A nanobody against an acyl-CoA thioesterase, swap by swap

A methionine sits in a loop near the start of the target chain, its flexible, greasy side chain flanked by acidic neighbours. That loop and the nearby strands form the site explored here, on an acyl-CoA thioesterase from Actinomycetota. All structures and binding effects were computed, not measured.

The target: MQGITSINFSLPDINMEESMADVYVEKLRLLEWMETDAAGHQHYTSAFRWVEECESALYRKLNLPTSLFGQIPRVKVQMEYKRRIFFGEEILTRLEVVRVGNSSLEFGFTAHVAGELAAVGSYVIVHSPDVDKGAQRWPDNWRAAFLGE

The starting nanobody: QVQLVESGGGSVQAGGSLRLSCAASGYTFGVYTMGWFRQAPGKEREGVAALRRYGGRTYYADSVKGRFTVSLDNAKNTVYLQMNSLKPEDTALYYCAAKYLLPSAFSNPAYWYYWGQGTQVTVSA

Modelled complex:
Amino acid sequence: MQGITSINFSLPDINMEESMADVYVEKLRLLEWMETDAAGHQHYTSAFRWVEECESALYRKLNLPTSLFGQIPRVKVQMEYKRRIFFGEEILTRLEVVRVGNSSLEFGFTAHVAGELAAVGSYVIVHSPDVDKGAQRWPDNWRAAFLGE
Amino acid sequence: QVQLVESGGGSVQAGGSLRLSCAASGYTFGVYTMGWFRQAPGKEREGVAALRRYGGRTYYADSVKGRFTVSLDNAKNTVYLQMNSLKPEDTALYYCAAKYLLPSAFSNPAYWYYWGQGTQVTVSA
Repeated sequence: MQGITSINFSLPDINMEESMADVYVEKLRLLEWMETDAAGHQHYTSAFRWVEECESALYRKLNLPTSLFGQIPRVKVQMEYKRRIFFGEEILTRLEVVRVGNSSLEFGFTAHVAGELAAVGSYVIVHSPDVDKGAQRWPDNWRAAFLGE
Repeated sequence: QVQLVESGGGSVQAGGSLRLSCAASGYTFGVYTMGWFRQAPGKEREGVAALRRYGGRTYYADSVKGRFTVSLDNAKNTVYLQMNSLKPEDTALYYCAAKYLLPSAFSNPAYWYYWGQGTQVTVSA
């Protein structure tokens, strides 16, 4: 099956010869008033909202079932902000599958504002359909979707 | 944060081969794409080849397809460029570069955030 998530949202770049077969989503949105803090720029937790909006969209594009959301605890999260983001600025968030393990998945993400890198991060989910049994192998069709197959 | 050091450049006769290496060191958090650019005298820097650190996707400029191969040793954080069937027009300063994710075509240098100092390749007719 062709990877339906190889949609390149972001760039009018000239000369990328290949359509990217990467599994990703990009979304453009504004920093909302509720996402700022007392200093007038993004609350430090706000990027997780932008990222999870992308993650949801990705699963829909991969035709994965909503029951997946109950089976994928986060086990590692890392993030760096590279500049402040202020109320009303447009944020281009890119989320992509960067590594697929037997029972785990690593996402990478960036946020750009006016073409400038504003945040970078990654996080790991594990397949845990039964809380008492630890991590379990991905269903074959889910793993294939994550790999863009 | 990330330091990139190229090696393996030199002079070779047309039709010959060279293998470039680029060792990455320092903090590599979030760096998922590595690649090669080149710049000939009087020309703009152009993308040559790139790959994703995981998943095996590779990308090539049309001018080098079939002659150049990019590869990666993740254990050594080292990307390689095997250059075969070299031509005089391949003469250039070759740069290793790295970026976080791939929101753009690999040939656009604007989104490559880390650069090496370059290694010279000279191909004699």

Numbering runs sequentially along each chain, without an antibody scheme. Swaps are always in the binder, and each variant was compared with the template, the best design so far. The starting template could not be placed reliably on the target.

Y27L + R52A was predicted to bind worse. It removed an aromatic ring from binding loop CDR1 and a positive charge from CDR2, but without a trustworthy pose, no contact could be blamed.

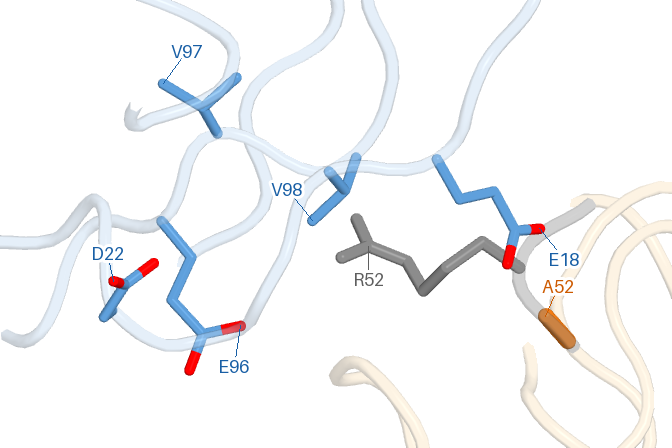
R52A near target Asp22 and Glu96, with the old side chain gray, the new one orange and target residues blue. These views use one predicted model apiece and draw its polar contacts as dashes; some don't hold up in repeat predictions, and the text doesn't count them.

Y54Q + S104N also scored below the template. Amides entered CDR2 and CDR3, and the binder's position remained uncertain.

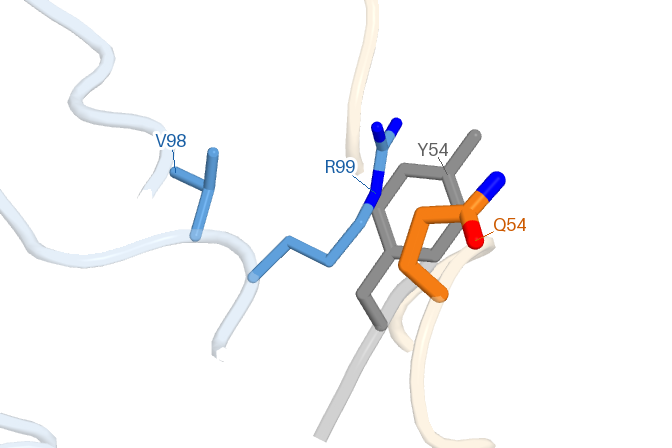
Y54Q near target Val98 and Arg99.

F29W + L102M left predicted affinity about level. Both positions stayed hydrophobic, and no convincing complex emerged.

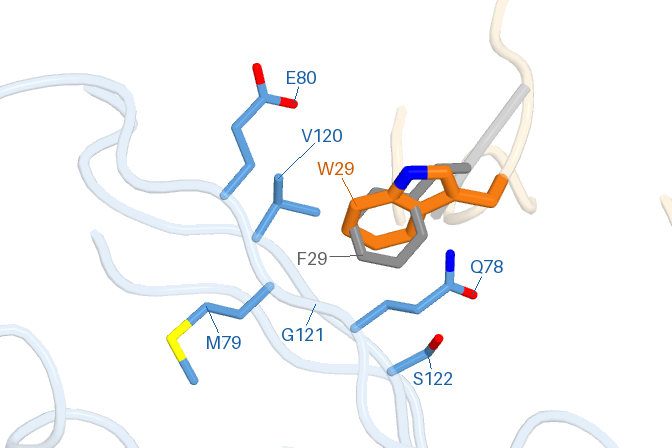
F29W near target Gln78, Met79 and Val120.

Y54N + L101Y + A105D was expected to hurt. These more polar side chains gave no dependable pose to interpret.

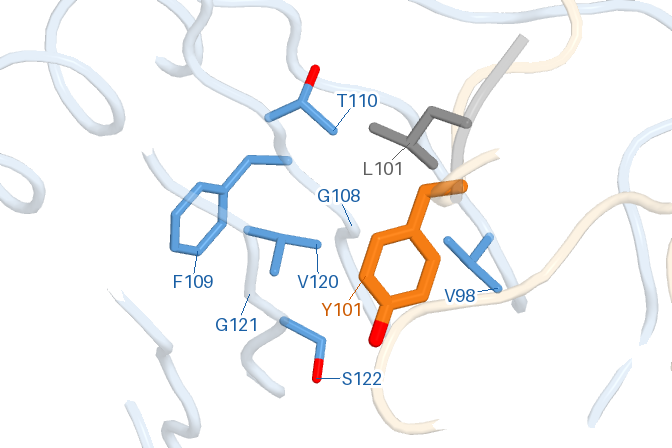
L101Y near target Gly108, Phe109 and Thr110.

With F29L + Y100K + S107N, predicted affinity fell. Two aromatic rings were gone, but the binding geometry was still unresolved, as was the cause.

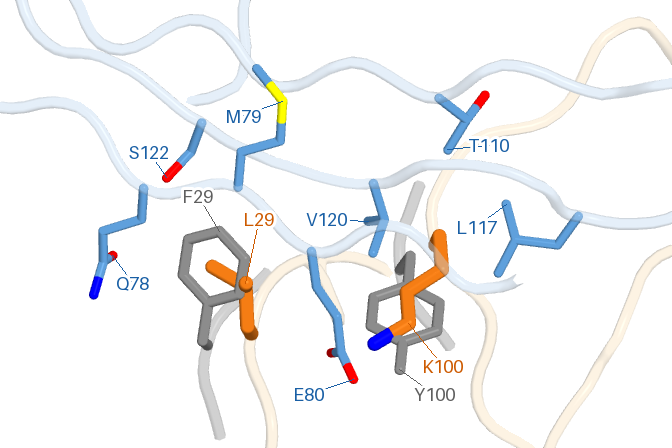
F29L + Y100K near target Gln78, Leu117 and Val120.

L102S + F106W + Y113D was predicted to bind far better and became the template. A credible pose now appeared. Binder Ser102 nestled against target Met20 and Ala21 and hydrogen-bonded to Glu96 through both side chain and backbone. Binder Trp106 lay against target Glu18 and Met20, with a backbone-to-backbone hydrogen bond to Glu18, while binder Asp113 made no lasting contact. A small hydroxyl plausibly suits a spot beside a carboxylate better than leucine does, though the three swaps share the credit.

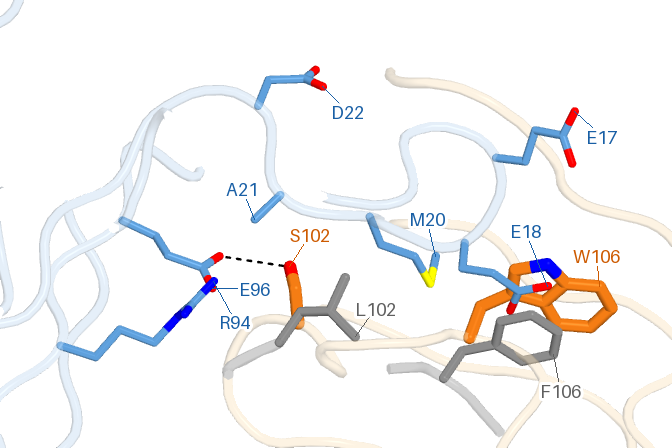
L102S + F106W with target Glu18, Met20, Ala21 and Glu96.

Y32Q + L51I + R57W scored far below this template and lost the defined pose. Binder Tyr32 had rested on target Val98 and Glu106, hydrogen-bonding to the latter. Binder Arg57 had formed a salt bridge with target Asp22 and a hydrogen bond to the Ser19 backbone, whereas Leu51 only grazed Met20. Losing the ring or the charge seems likelier to have mattered than the conservative L51I.

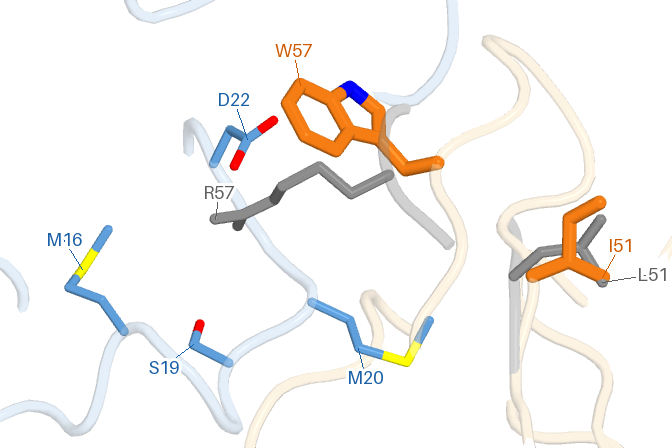
R57W + L51I laid onto the template's pose, near target Ser19, Met20 and Asp22.

Y54K + W106R made little predicted difference, so the template stayed. Binder Tyr54 had leaned on target Arg99. Lys54 instead touched Val98 and formed a salt bridge with Glu106, though close to Arg99's like charge. Binder Arg106 kept none of the tryptophan's contacts. As the pose shifted, binder Tyr32 left target Glu106, Arg57 gained contacts with Met20 and Ala21, and Tyr59 hydrogen-bonded to Asp22. Gains and losses may have cancelled.

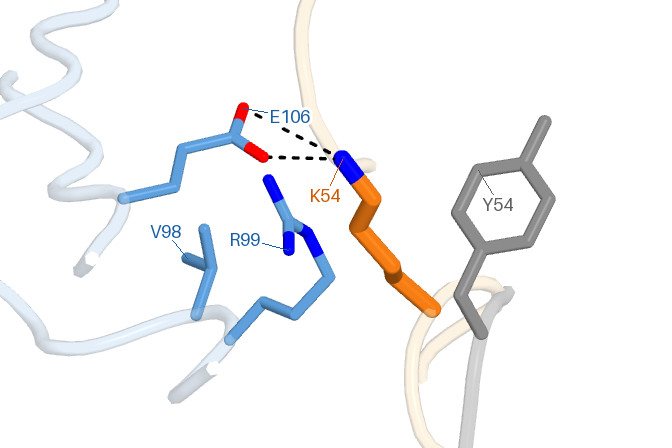
Y54K with target Val98, Arg99 and Glu106, the old binder laid onto the new pose.

Predicted affinity fell sharply with Y100E + S102R. Binder Tyr100 had covered target Leu117 and Val120, a nonpolar patch ill suited to glutamate. Arginine might pair with target Glu96 in principle, but was probably too long for the serine's niche. No reliable pose remained.

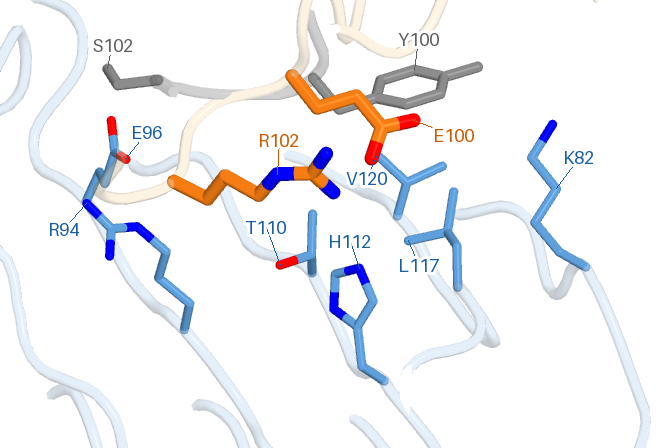
S102R + Y100E laid onto the template's pose, near target Glu96, Leu117 and Val120.

F29Y + Y100I scored about even and was not kept. Binder Phe29 had spanned target Gln78, Met79, Val120 and Gly121, of which tyrosine retained Gln78 and Gly121. Binder Ile100 held on to target Leu117 and Val120 and added Thr110, while Arg52 gained a salt bridge with Asp22. A ring at position 100 was apparently not essential.

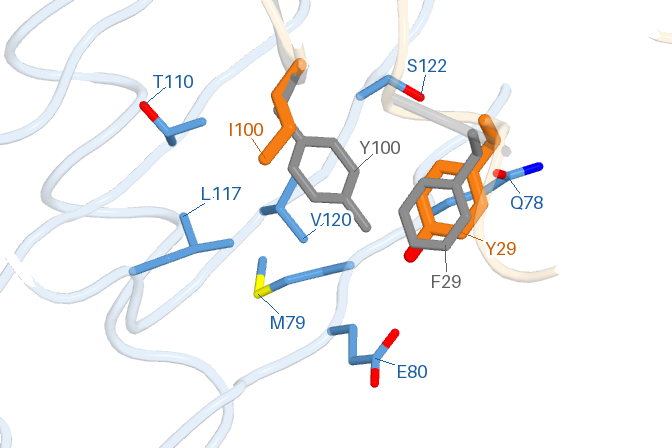
F29Y + Y100I with target Gln78, Thr110, Leu117 and Val120.

F29K + S102K was predicted to bind far more weakly, with no settled pose. One lysine replaced a ring that had covered largely nonpolar surface, and the other replaced the serine bonded to target Glu96. Either could be responsible, although a long cation at 102 had now twice accompanied a collapse.

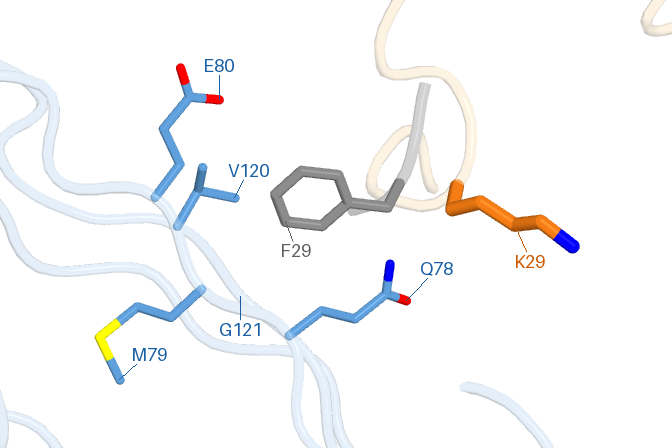
F29K laid onto the template's pose, near target Gln78, Met79 and Val120.

Y100F + L101G was expected to hurt badly. Binder Leu101 had lain across target Arg94, Glu96, Gly108, Phe109 and Thr110. Glycine offers no side chain to fill that space and loosens the loop, which may be why the pose dissolved.

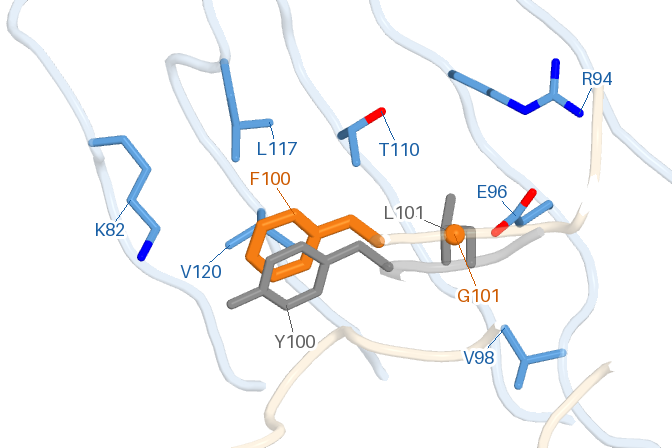
Y100F + L101G near target Arg94, Glu96, Thr110 and Val120.

Y100F + A105S was predicted to bind more tightly and took over as the template. Binder Phe100 kept target Val120, traded Leu117 for Thr110 and Gly121, and evidently needed no hydroxyl. Binder Ala105 had only brushed target Glu18, but serine hydrogen-bonded to it. Either swap could account for the gain, and phenylalanine's success here points to L101G as the previous variant's problem.

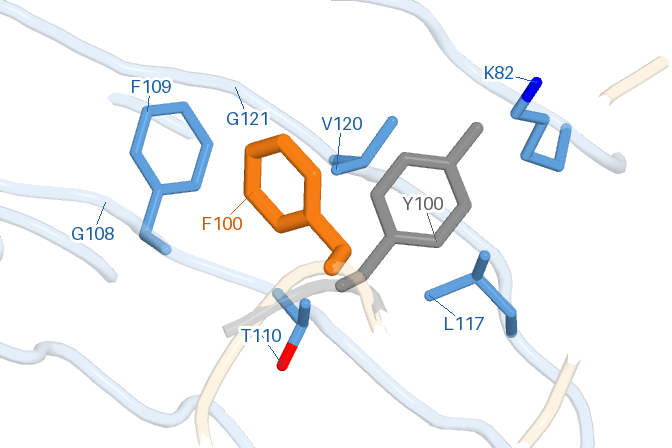
Y100F with target Thr110, Leu117, Val120 and Gly121.

Y54H + F100V + S107R scored far below the new template. Binder His54 still touched target Arg99, and Val100 reached Leu117 and Val120 but not Thr110 or Gly121. At binder position 107, serine's hydrogen bond to target Glu18 became a salt bridge. Elsewhere, binder Tyr27 and Phe29 picked up target Glu80 and Ser122, respectively, while Tyr32 stopped packing against Glu106. Valine may be too small, but the contacts do not clearly explain so large a drop.

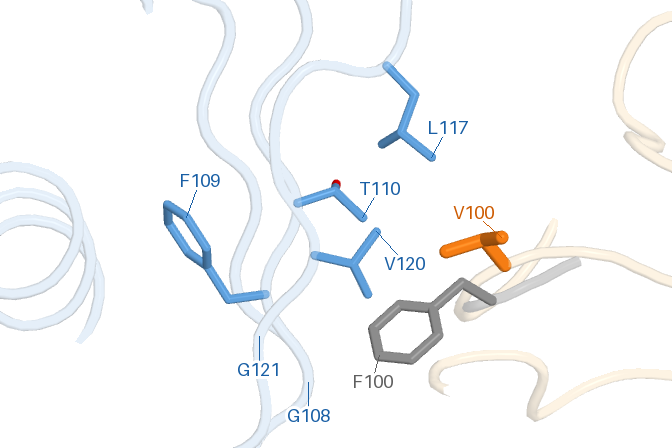
F100V with target Thr110, Leu117, Val120 and Gly121.

A50F + R52Y was predicted to bind much worse and could not be placed with confidence. Binder Ala50 had sat against target Met20, where phenylalanine probably lacked room. Binder Arg52 had formed salt bridges with target Asp22 and Glu96 and a hydrogen bond to the Val97 backbone, a network that neutral tyrosine cannot reproduce.

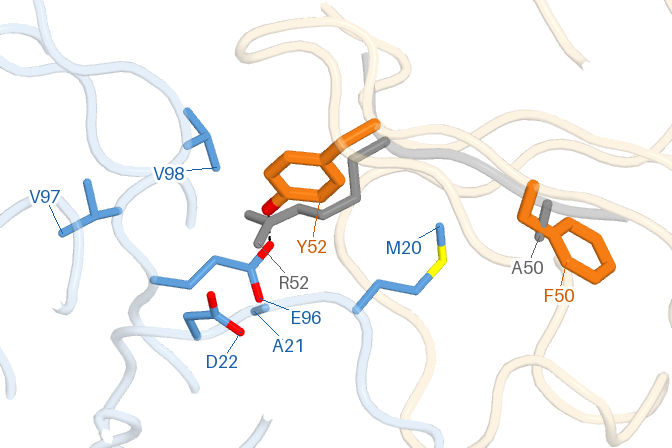
R52Y + A50F near target Met20, Asp22, Glu96 and Val97.

With R52V + Y59A + S107G, predicted affinity dropped steeply. Binder Val52 and Ala59 touched target Met20, but the arginine's network and the tyrosine's hydrogen bond to the Ser19 backbone were gone. Binder Gly107 gave up the bond to target Glu18 and merely skimmed Glu17. The pose shifted, also breaking binder Ser105's bond to Glu18. Nonpolar contact with the methionine apparently could not replace these polar links.

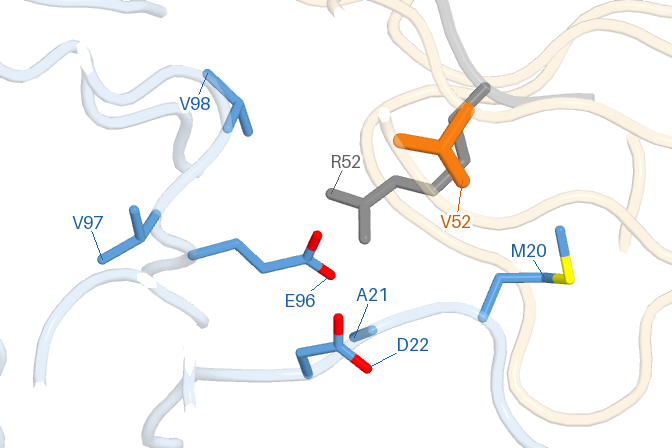
R52V with target Met20, Asp22, Glu96 and Val97.

The best design overall carried Y100F + L102S + A105S + F106W + Y113D. It was predicted to bind far better than the start, with moderate confidence in its modelled interface.

Its sequence: QVQLVESGGGSVQAGGSLRLSCAASGYTFGVYTMGWFRQAPGKEREGVAALRRYGGRTYYADSVKGRFTVSLDNAKNTVYLQMNSLKPEDTALYYCAAKFLSPSSWSNPAYWDYWGQGTQVTVSA

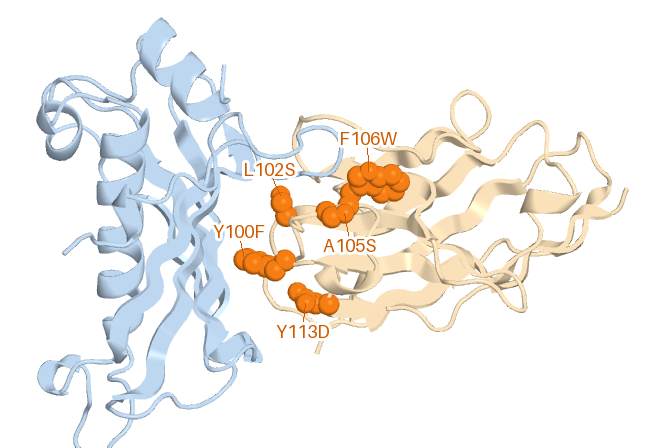
The final complex, with the target pale blue, the binder pale orange and side chains that differ from the start as orange spheres.

The predictions favor a binder that surrounds target Met20, here with Thr33, Ala50, Tyr59, Ser102, Pro103, Trp106 and Trp112, while satisfying the acids beside it. That means arginine at binder position 52 for target Asp22 and Glu96, a small hydroxyl at 102 for Glu96, and serines at 105 and 107 for Glu18. Binder Arg57 and Tyr59 hold the target's Ser19 backbone. On the strands, the models favor an aromatic ring at binder position 29, a sizeable hydrophobe at 100, leucine at 101 and tyrosine at 32. Tryptophan at 106 appeared replaceable, at least alongside Y54K.

Since the swaps came in groups, the cautions are inferences. The predictions argue against charges at binder positions 29 and 100, long side chains at 102, bulk at 50, glycine at 101 and the loss of Arg52.